The target is CutA, a divalent-cation tolerance protein from Alphaproteobacteria. Its binding site is a mostly helical surface with adjoining loops, and the binder is a 63-residue helical minibinder.

Target sequence: MMAEIVEISATYDNRDDALSAARLLVDLQLAACVHVEGPITSIYRWEGKIAEEAEWHLTAKTRTDLRQAAIEHMEKTHPYELPAILSRDIQTSPAFAAWVANETKT

Starting binder: GLSPRERRARATALHYFEIKGVRGEALDRLVEVFAEIVERGRPRDWAEAIRRLYEAYLEYLRR

In silico complex, binder last:
Amino acid sequence: MMAEIVEISATYDNRDDALSAARLLVDLQLAACVHVEGPITSIYRWEGKIAEEAEWHLTAKTRTDLRQAAIEHMEKTHPYELPAILSRDIQTSPAFAAWVANETKT
Amino acid sequence: GLSPRERRARATALHYFEIKGVRGEALDRLVEVFAEIVERGRPRDWAEAIRRLYEAYLEYLRR
């Protein structure tokens, strides 16, 4: 038997910004758990040129009904002009989903 | 004008303190104080910096 939560991801151009963002999400109880990994290599086209940059990848786990609030927070506080903030529904155990719900009570 | 860092600091503080239930003039003042902390202190950990500010504000209210 499975339950549903939300994963929200974003990238940052330095580790300190990613860690600050992760800590804020947990402190504000907008996410129960946030992973920060990096450096990663991001390859993308921007203003007609191919760029290749080191980035730090943030993934947050939260309740489905907090998706919009968490994304809004991340958008308002993100250092990029156009941050790639993405979300998806994911399945997990009922026990983990319950823990996520308990850690995101506001 | 405001630097990108100062804009982000103000947005961060506004959202943080609103979630904590701070309103009105106190909210405006905490936003200004946090923006100053970021601009002057250049903290590496904004979550720690803003949490400390919030804790100081709560201590002030107890008086």
């Amino acid at each position: 038997m499975m339950a549903e939560i939300v994963e929200i991801s974003a990238t940052y151009d330095n580790r300190d910004d990613a860690l600050s963002a992760a800590r804020l999400l947990v402190d504000l109880q907008l996410a129960a758990c946030v992973h920060v990994e990096g450096p990663i290599t991001s390859i993308y086209r921007w203003e007609g040129k191919i760029a290749e940059e080191a980035e730090w990848h943030l993934t947050a786990k939260t309740r489905t009904d907090l998706r919009q609030a968490a994304i809004e927070h991340m958008e308002k506080t993100h250092p990029y002009e156009l941050p790639a903030i993405l979300s998806r529904d994911i399945q997990t155990s009922p026990a983990f989903a319950a823990w996520v719900a308990n850690e995101t009570k506001t | 004008g405001l630097s990108p860092r100062e804009r982000r600091a103000r947005a961060t503080a506004l959202h943080y303190f609103e979630i904590k239930g701070v309103r009105g003039e106190a909210l405006d003042r905490l936003v200004e104080v946090f923006a100053e902390i970021v601009e002057r202190g250049r903290p590496r950990d904004w979550a720690e910096a803003i949490r400390r500010l919030y804790e100081a504000y709560l201590e002030y209210l107890r008086r």

All structures here are predicted, and every verdict on binding is computed from them rather than measured.

The target offers a nonpolar patch at L24 and L28, a polar stretch including D16, S20, R23 and D27, and a segment running from H73 to P79. On the starting binder's first helix, R8 rests against target P79, H15 hydrogen-bonds to target H73, and Y16 and I19 cover the nonpolar patch. Binder loop residues R44 and D45, with W46 and A47 on the third helix, meet target D16, S20, R23 and L24. Each step makes one or more replacements in the working design, the best so far, and is judged against it.

## Step 1: R8F/H15D

Is the predicted effect of R8F/H15D on affinity enhancing, neutral or detrimental? Strongly detrimental. These first-helix positions originally touch target P79 and H73, but the variant cannot be placed reliably on the target. With an aromatic ring and a negative charge arriving together, this step cannot assign blame. The starting binder remains the working design.

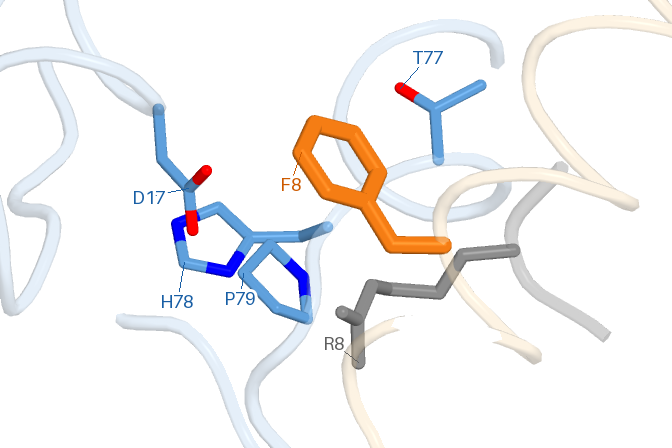
Binder R8F near target D17, T77, H78 and P79, with the old side chain gray, the new one orange and target residues blue. The close-ups each come from a single predicted structure, whose polar contacts are dashed; a bond that most other predictions lack is treated as absent in the text.

## Step 2: R8F

Does R8F alone give a better, worse or equivalent predicted binder? A far worse one. Again no dependable complex emerges, so this replacement suffices to cause a failure like the previous one. A rigid ring may fit poorly beside target P79, where flexible arginine can adjust. It is discarded.

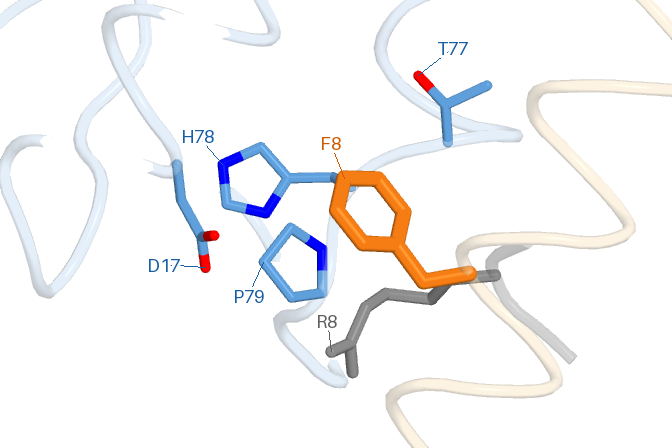
Binder R8F beside target D17, T77, H78 and P79.

## Step 3: Y16F

Is predicted binding lost with Y16F? Yes, it declines sharply. Binder Y16 lies against target L24 and L28 and hydrogen-bonds to D27. Phenylalanine lacks only the hydroxyl, yet the binder's placement becomes uncertain. This suggests that the polar tip helps position the ring where the nonpolar patch meets an acidic neighbour. Tyrosine stays.

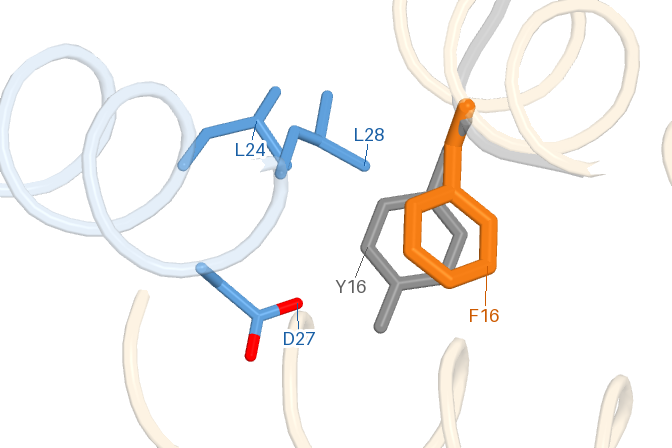
Binder Y16F with target L24, D27 and L28.

## Step 4: H15D/D28E

How does H15D/D28E affect modelled affinity: is it enhancing, neutral or detrimental? Enhancing. Binder D15 keeps the hydrogen bond to target H73, gives up histidine's packing there and adds a salt bridge to target K76. Binder position 28, on the second helix, has no lasting target contact before or after. The new charge pair is a plausible cause, although neither replacement is isolated. Both enter the working design.

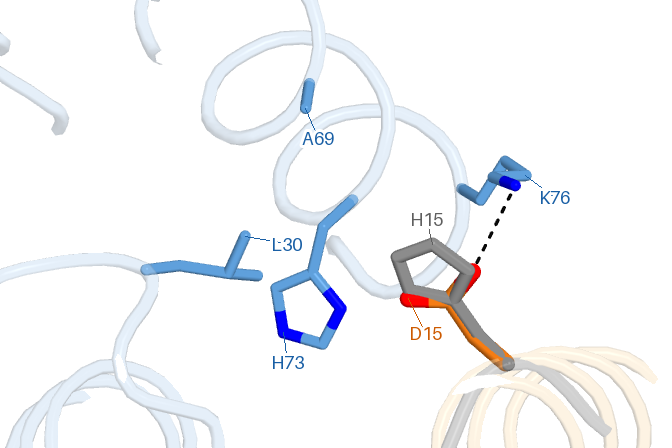
Binder H15D among target L30, A69, H73 and K76.

## Step 5: R8N/A11N

Is R8N/A11N expected to bind better, worse or equivalently? Far better. In the working design, binder R8 forms a salt bridge with target D17, hydrogen-bonds to the T77 backbone and lies against T77 and P79. N8 retains just the P79 contact. Binder position 11, also on the first helix, only grazes target K76 and T77 as either residue.

Meanwhile, binder D15 gains packing against target H73 and T77. A shorter side chain at position 8 may let the helix settle more snugly, but the credit belongs to the pair, and both are carried forward.

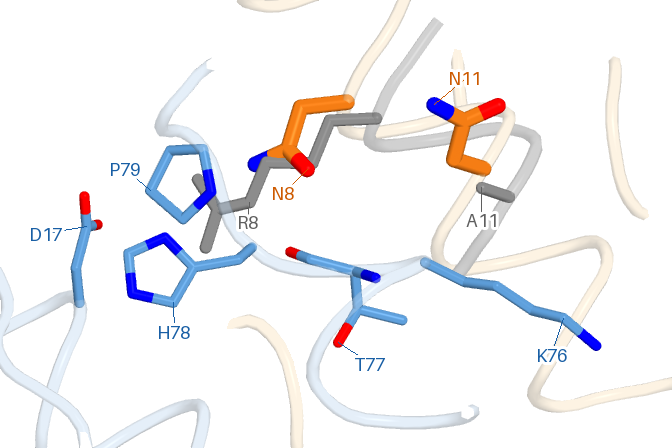
Binder R8N/A11N with target D17, K76, T77, H78 and P79.

## Step 6: D45N/R51N

Does D45N/R51N cost predicted binding? Yes, a great deal. Binder D45 lies against target R23 and forms a salt bridge with it, while binder R51, on the third helix, just brushes target D27. The variant has no convincing bound arrangement. Losing the charge opposite R23 is a likely reason, though R51N may contribute. Neither is kept.

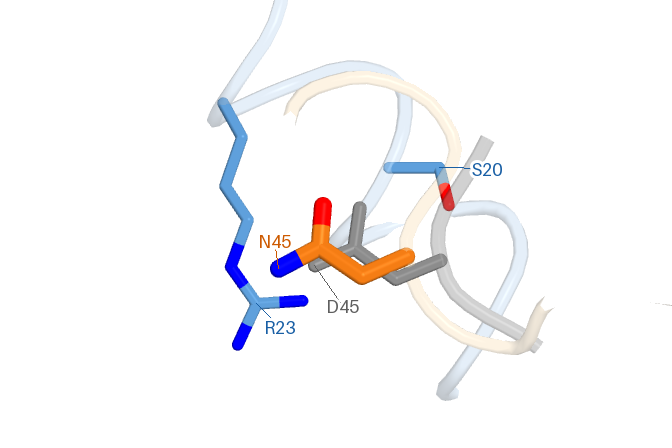
Binder D45N near target S20 and R23.

## Step 7: N8V/W46L

Is N8V/W46L enhancing, neutral or detrimental for computed affinity? Detrimental. Binder V8 touches target T77 where N8 touched P79. L46 preserves the hydrogen bond to target S20, which uses the binder's backbone.

Along the first helix, binder R7 and N11 gain hydrogen bonds to the target backbone at H78 and K76, respectively. However, binder T12 loses its packing against target T77, as does D15 against H73 and T77. That trade may be unfavourable, but the loss of tryptophan could also matter. The working design is unchanged.

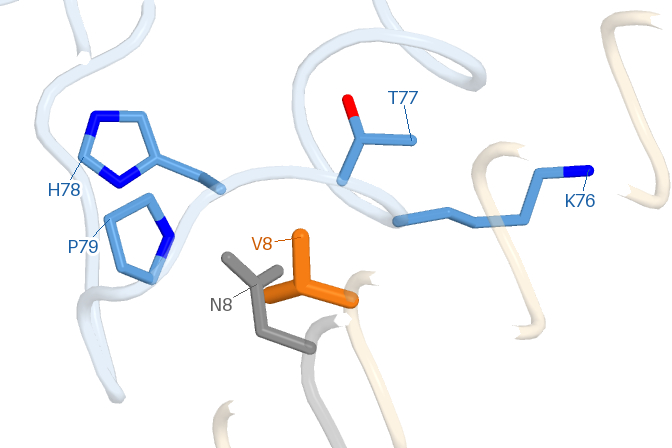
Binder N8V beside target K76, T77, H78 and P79.

## Step 8: L58E

Does L58E make a better, worse or equivalent binder in the prediction? Roughly equivalent. Neither leucine nor glutamate makes a persistent target contact from this third-helix position, which probably explains why so different a side chain is tolerated. The working design keeps L58.

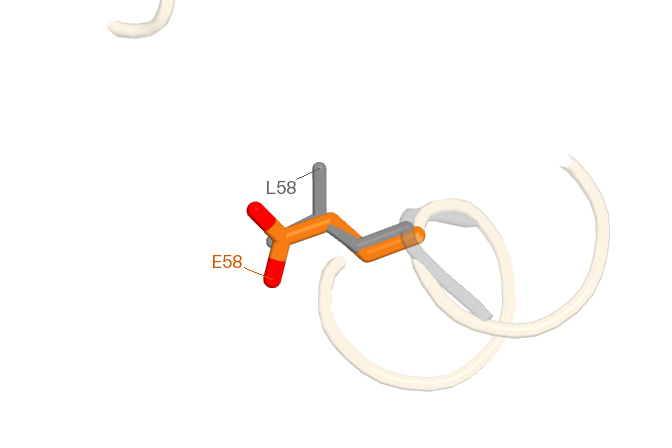
Binder L58E, with no target residue near enough to be drawn.

## Step 9: N8D/D45S

Is modelled binding lost with N8D/D45S? Yes, it falls steeply. Binder N8 ordinarily meets target P79 and binder D45 pairs with target R23, but the variant finds no reliable placement. Serine cannot preserve the salt bridge, and aspartate at position 8 could be repelled by target D17. Either might be responsible, and both are dropped.

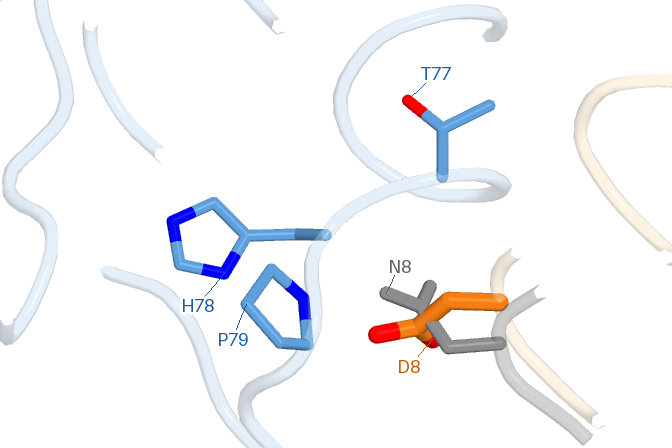
Binder N8D, overlaid on the earlier design's pose, near target T77, H78 and P79.

## Step 10: K20F/R44L

Which describes the expected effect of K20F/R44L on affinity: enhancing, neutral or detrimental? Severely detrimental. Binder K20, on the first helix, only skims target D27 and L28. Binder R44 lies against target D16, forms a salt bridge with it and hydrogen-bonds through its backbone to target S20. The variant's docking is uncertain. Leucine cannot complement the acidic D16, a reasonable explanation that leaves the role of K20F open. The pair is rejected.

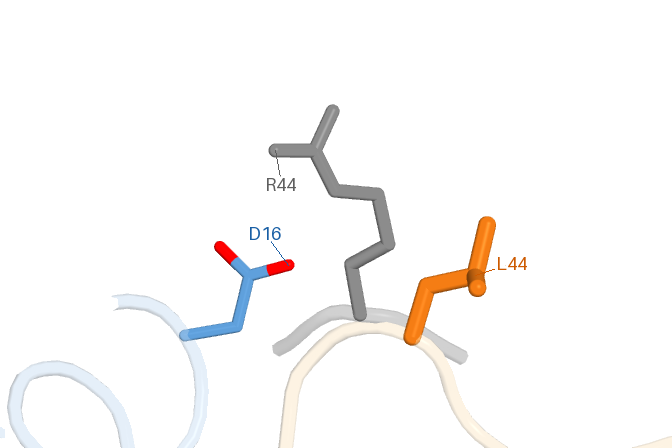
Binder R44L, superimposed on the earlier design's pose, beside target D16.

## Step 11: A47T

Is A47T a better, worse or equivalent predicted binder? Much worse. Binder A47 tucks its methyl group against target R23 and L24, and with threonine no trustworthy complex forms. The space is probably too tight for a branched side chain bearing a hydroxyl. Alanine stays.

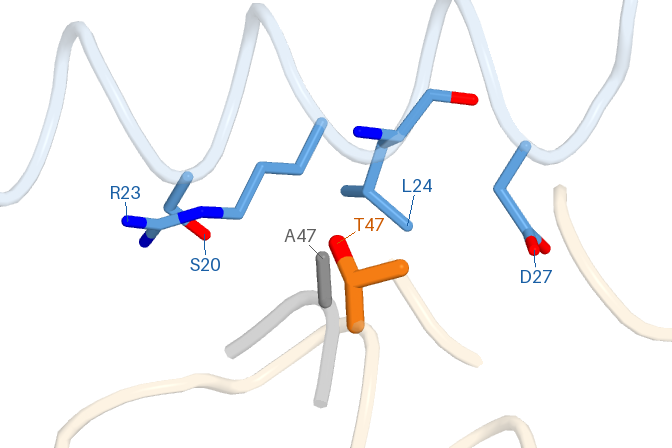
Binder A47T among target S20, R23, L24 and D27.

## Step 12: I50L

Is predicted binding lost with I50L? No, it improves. On the binder's third helix, I50 hardly reaches target L24, whereas L50 packs against it. The side chains are the same size, so moving the branch farther from the backbone seems to improve the fit. The gain comes even though binder D15 loses its salt bridge to target K76. L50 joins the working design.

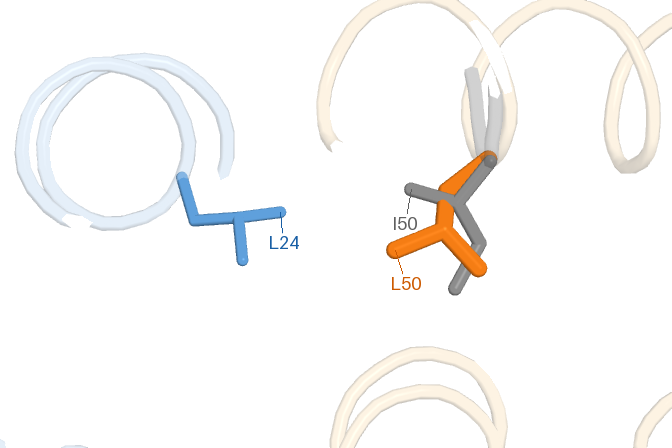
Binder I50L next to target L24.

## Step 13: R44W

Is R44W enhancing, neutral or detrimental to modelled affinity? Detrimental. Tryptophan spreads across target D16, L19 and R23, but arginine's salt bridge to D16 and backbone hydrogen bond to S20 disappear. Binder R5 also loses a salt bridge with target D17, and binder L50 its packing against target L24. Broader nonpolar contact from the loop apparently cannot repay these losses, and R44 is retained.

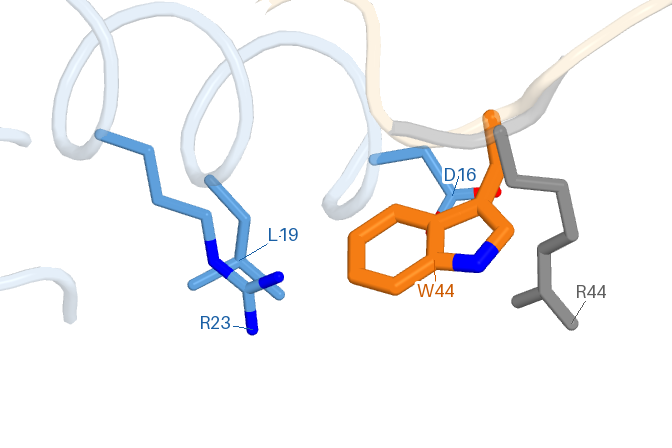
Binder R44W with target D16, L19 and R23.

## Step 14: N8F/Y54F

Should N8F/Y54F be expected to bind better, worse or equivalently? Far worse. Binder N8 now hydrogen-bonds to the backbone of target T77 as well as touching P79. F8 contacts target D17, T77, H78 and P79, but its ring cannot make that bond. Binder position 54, on the third helix, has no stable target contact either way.

Binder D15 regains its salt bridge to target K76 without rescuing the variant. The missing hydrogen bond is a candidate cause, though this step cannot separate the replacements. Neither is adopted.

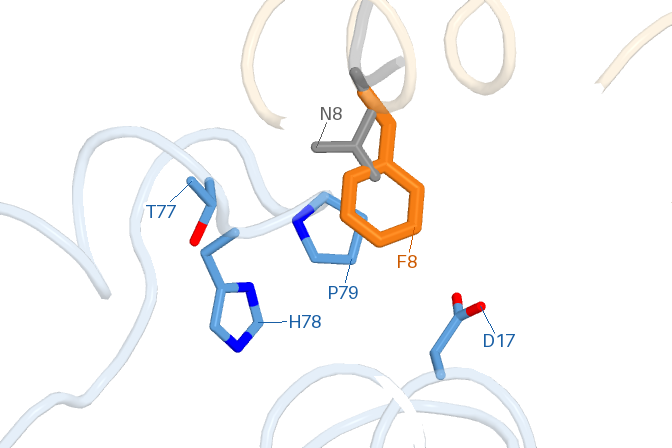
Binder N8F near target D17, T77, H78 and P79.

## Step 15: D15T

Does computed binding suffer with D15T? Yes, greatly. Binder T15 still hydrogen-bonds to target H73, but rests against K76 instead of H73 and T77. Binder N8 also loses its hold on target T77 and P79, and binder R44 its packing against target D16. Aspartate therefore seems to help seat the wider interface in a way that the H73 bond alone does not. D15 stays.

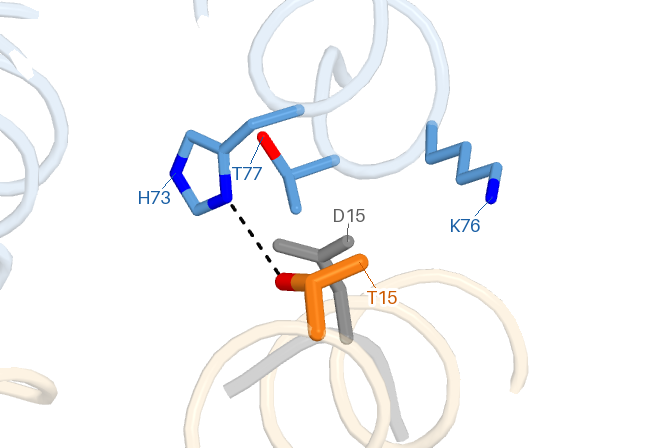
Binder D15T with target H73, K76 and T77.

## Step 16: P4R/Y54F

Is the predicted effect of P4R/Y54F enhancing, neutral or detrimental? Strongly detrimental. Binder P4, early in the first helix, has no regular target partner. R4 gains a hydrogen bond to the backbone of target P79, while neighbouring binder R5 loses its salt bridge to target D17. Position 54 again makes no lasting contact.

Removing proline might alter the start of the helix, or Y54F might disturb the binder internally, but the contacts do not settle the cause. The pair is discarded.

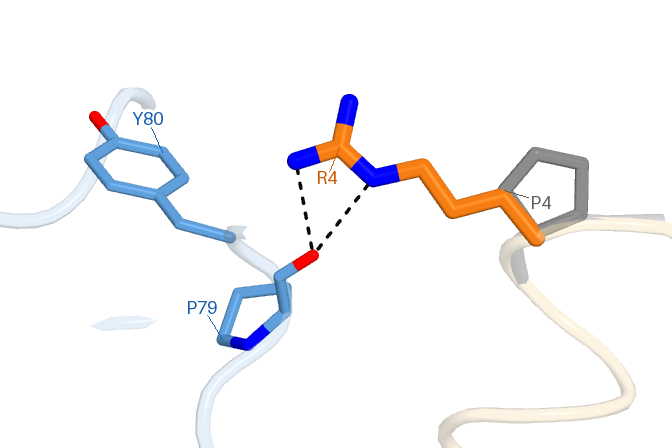
Binder P4R near target P79 and Y80.

## Step 17: N8F

Does N8F alone give a better, worse or equivalent modelled binder? A far worse one. The ring again meets target D17, T77, H78 and P79 while giving up asparagine's hydrogen bond to the T77 backbone. Phenylalanine thus does this harm without Y54F. As with R8F, a bulky nonpolar ring appears ill suited to this largely polar spot, however much of it the ring touches. N8 stays.

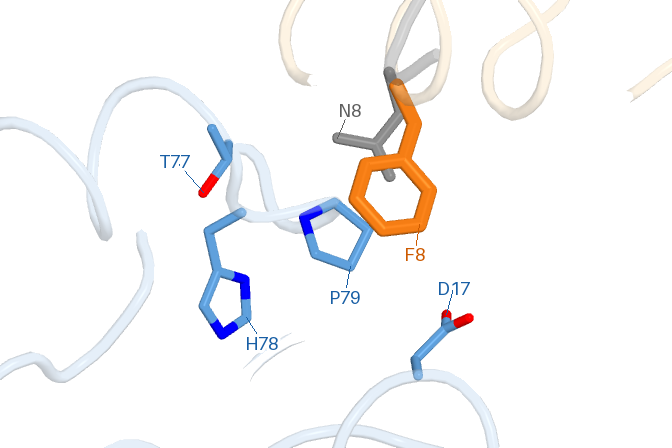
Binder N8F alongside target D17, T77, H78 and P79.

## What the predictions favor

The best design overall carries R8N/A11N/H15D/D28E/I50L and is predicted to bind far better than the start, with a confidently modelled interface.

Final binder: GLSPRERNARNTALDYFEIKGVRGEALERLVEVFAEIVERGRPRDWAEALRRLYEAYLEYLRR

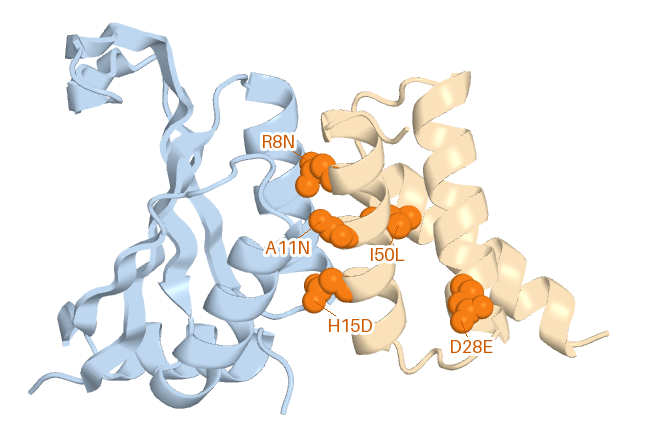
The final complex, with the target pale blue, the binder pale orange and side chains that differ from the start as orange spheres.

Along the binder's first helix, the predictions favor compact polar side chains facing the target's H73 to P79 segment: asparagine at 8 to bond with the T77 backbone, and aspartate at 15 to meet H73 and T77. Binder T12 adds packing against target T77, and binder R5 pairs with target D17. Phenylalanine at 8 and threonine at 15 are best avoided.

Over target L24 and L28, they favor close nonpolar packing from binder Y16, I19, A47 and L50. Small differences matter here: leucine outperforms isoleucine at 50, and alanine far outperforms threonine at 47. Tyrosine is strongly preferred to phenylalanine at 16 in the starting binder, although its hydrogen bond to target D27 is absent from the final interface.

In the binder's loop, they favor complementary charges, with R44 opposite target D16 and D45 opposite target R23, while the backbones of binder residues 44 and 46 bond to target S20. Every variant lacking either charge fares worse, though only R44W is tested alone. Overall, the predictions favor close fit and matched polar partners, and disfavor trading those partners for a larger nonpolar side chain.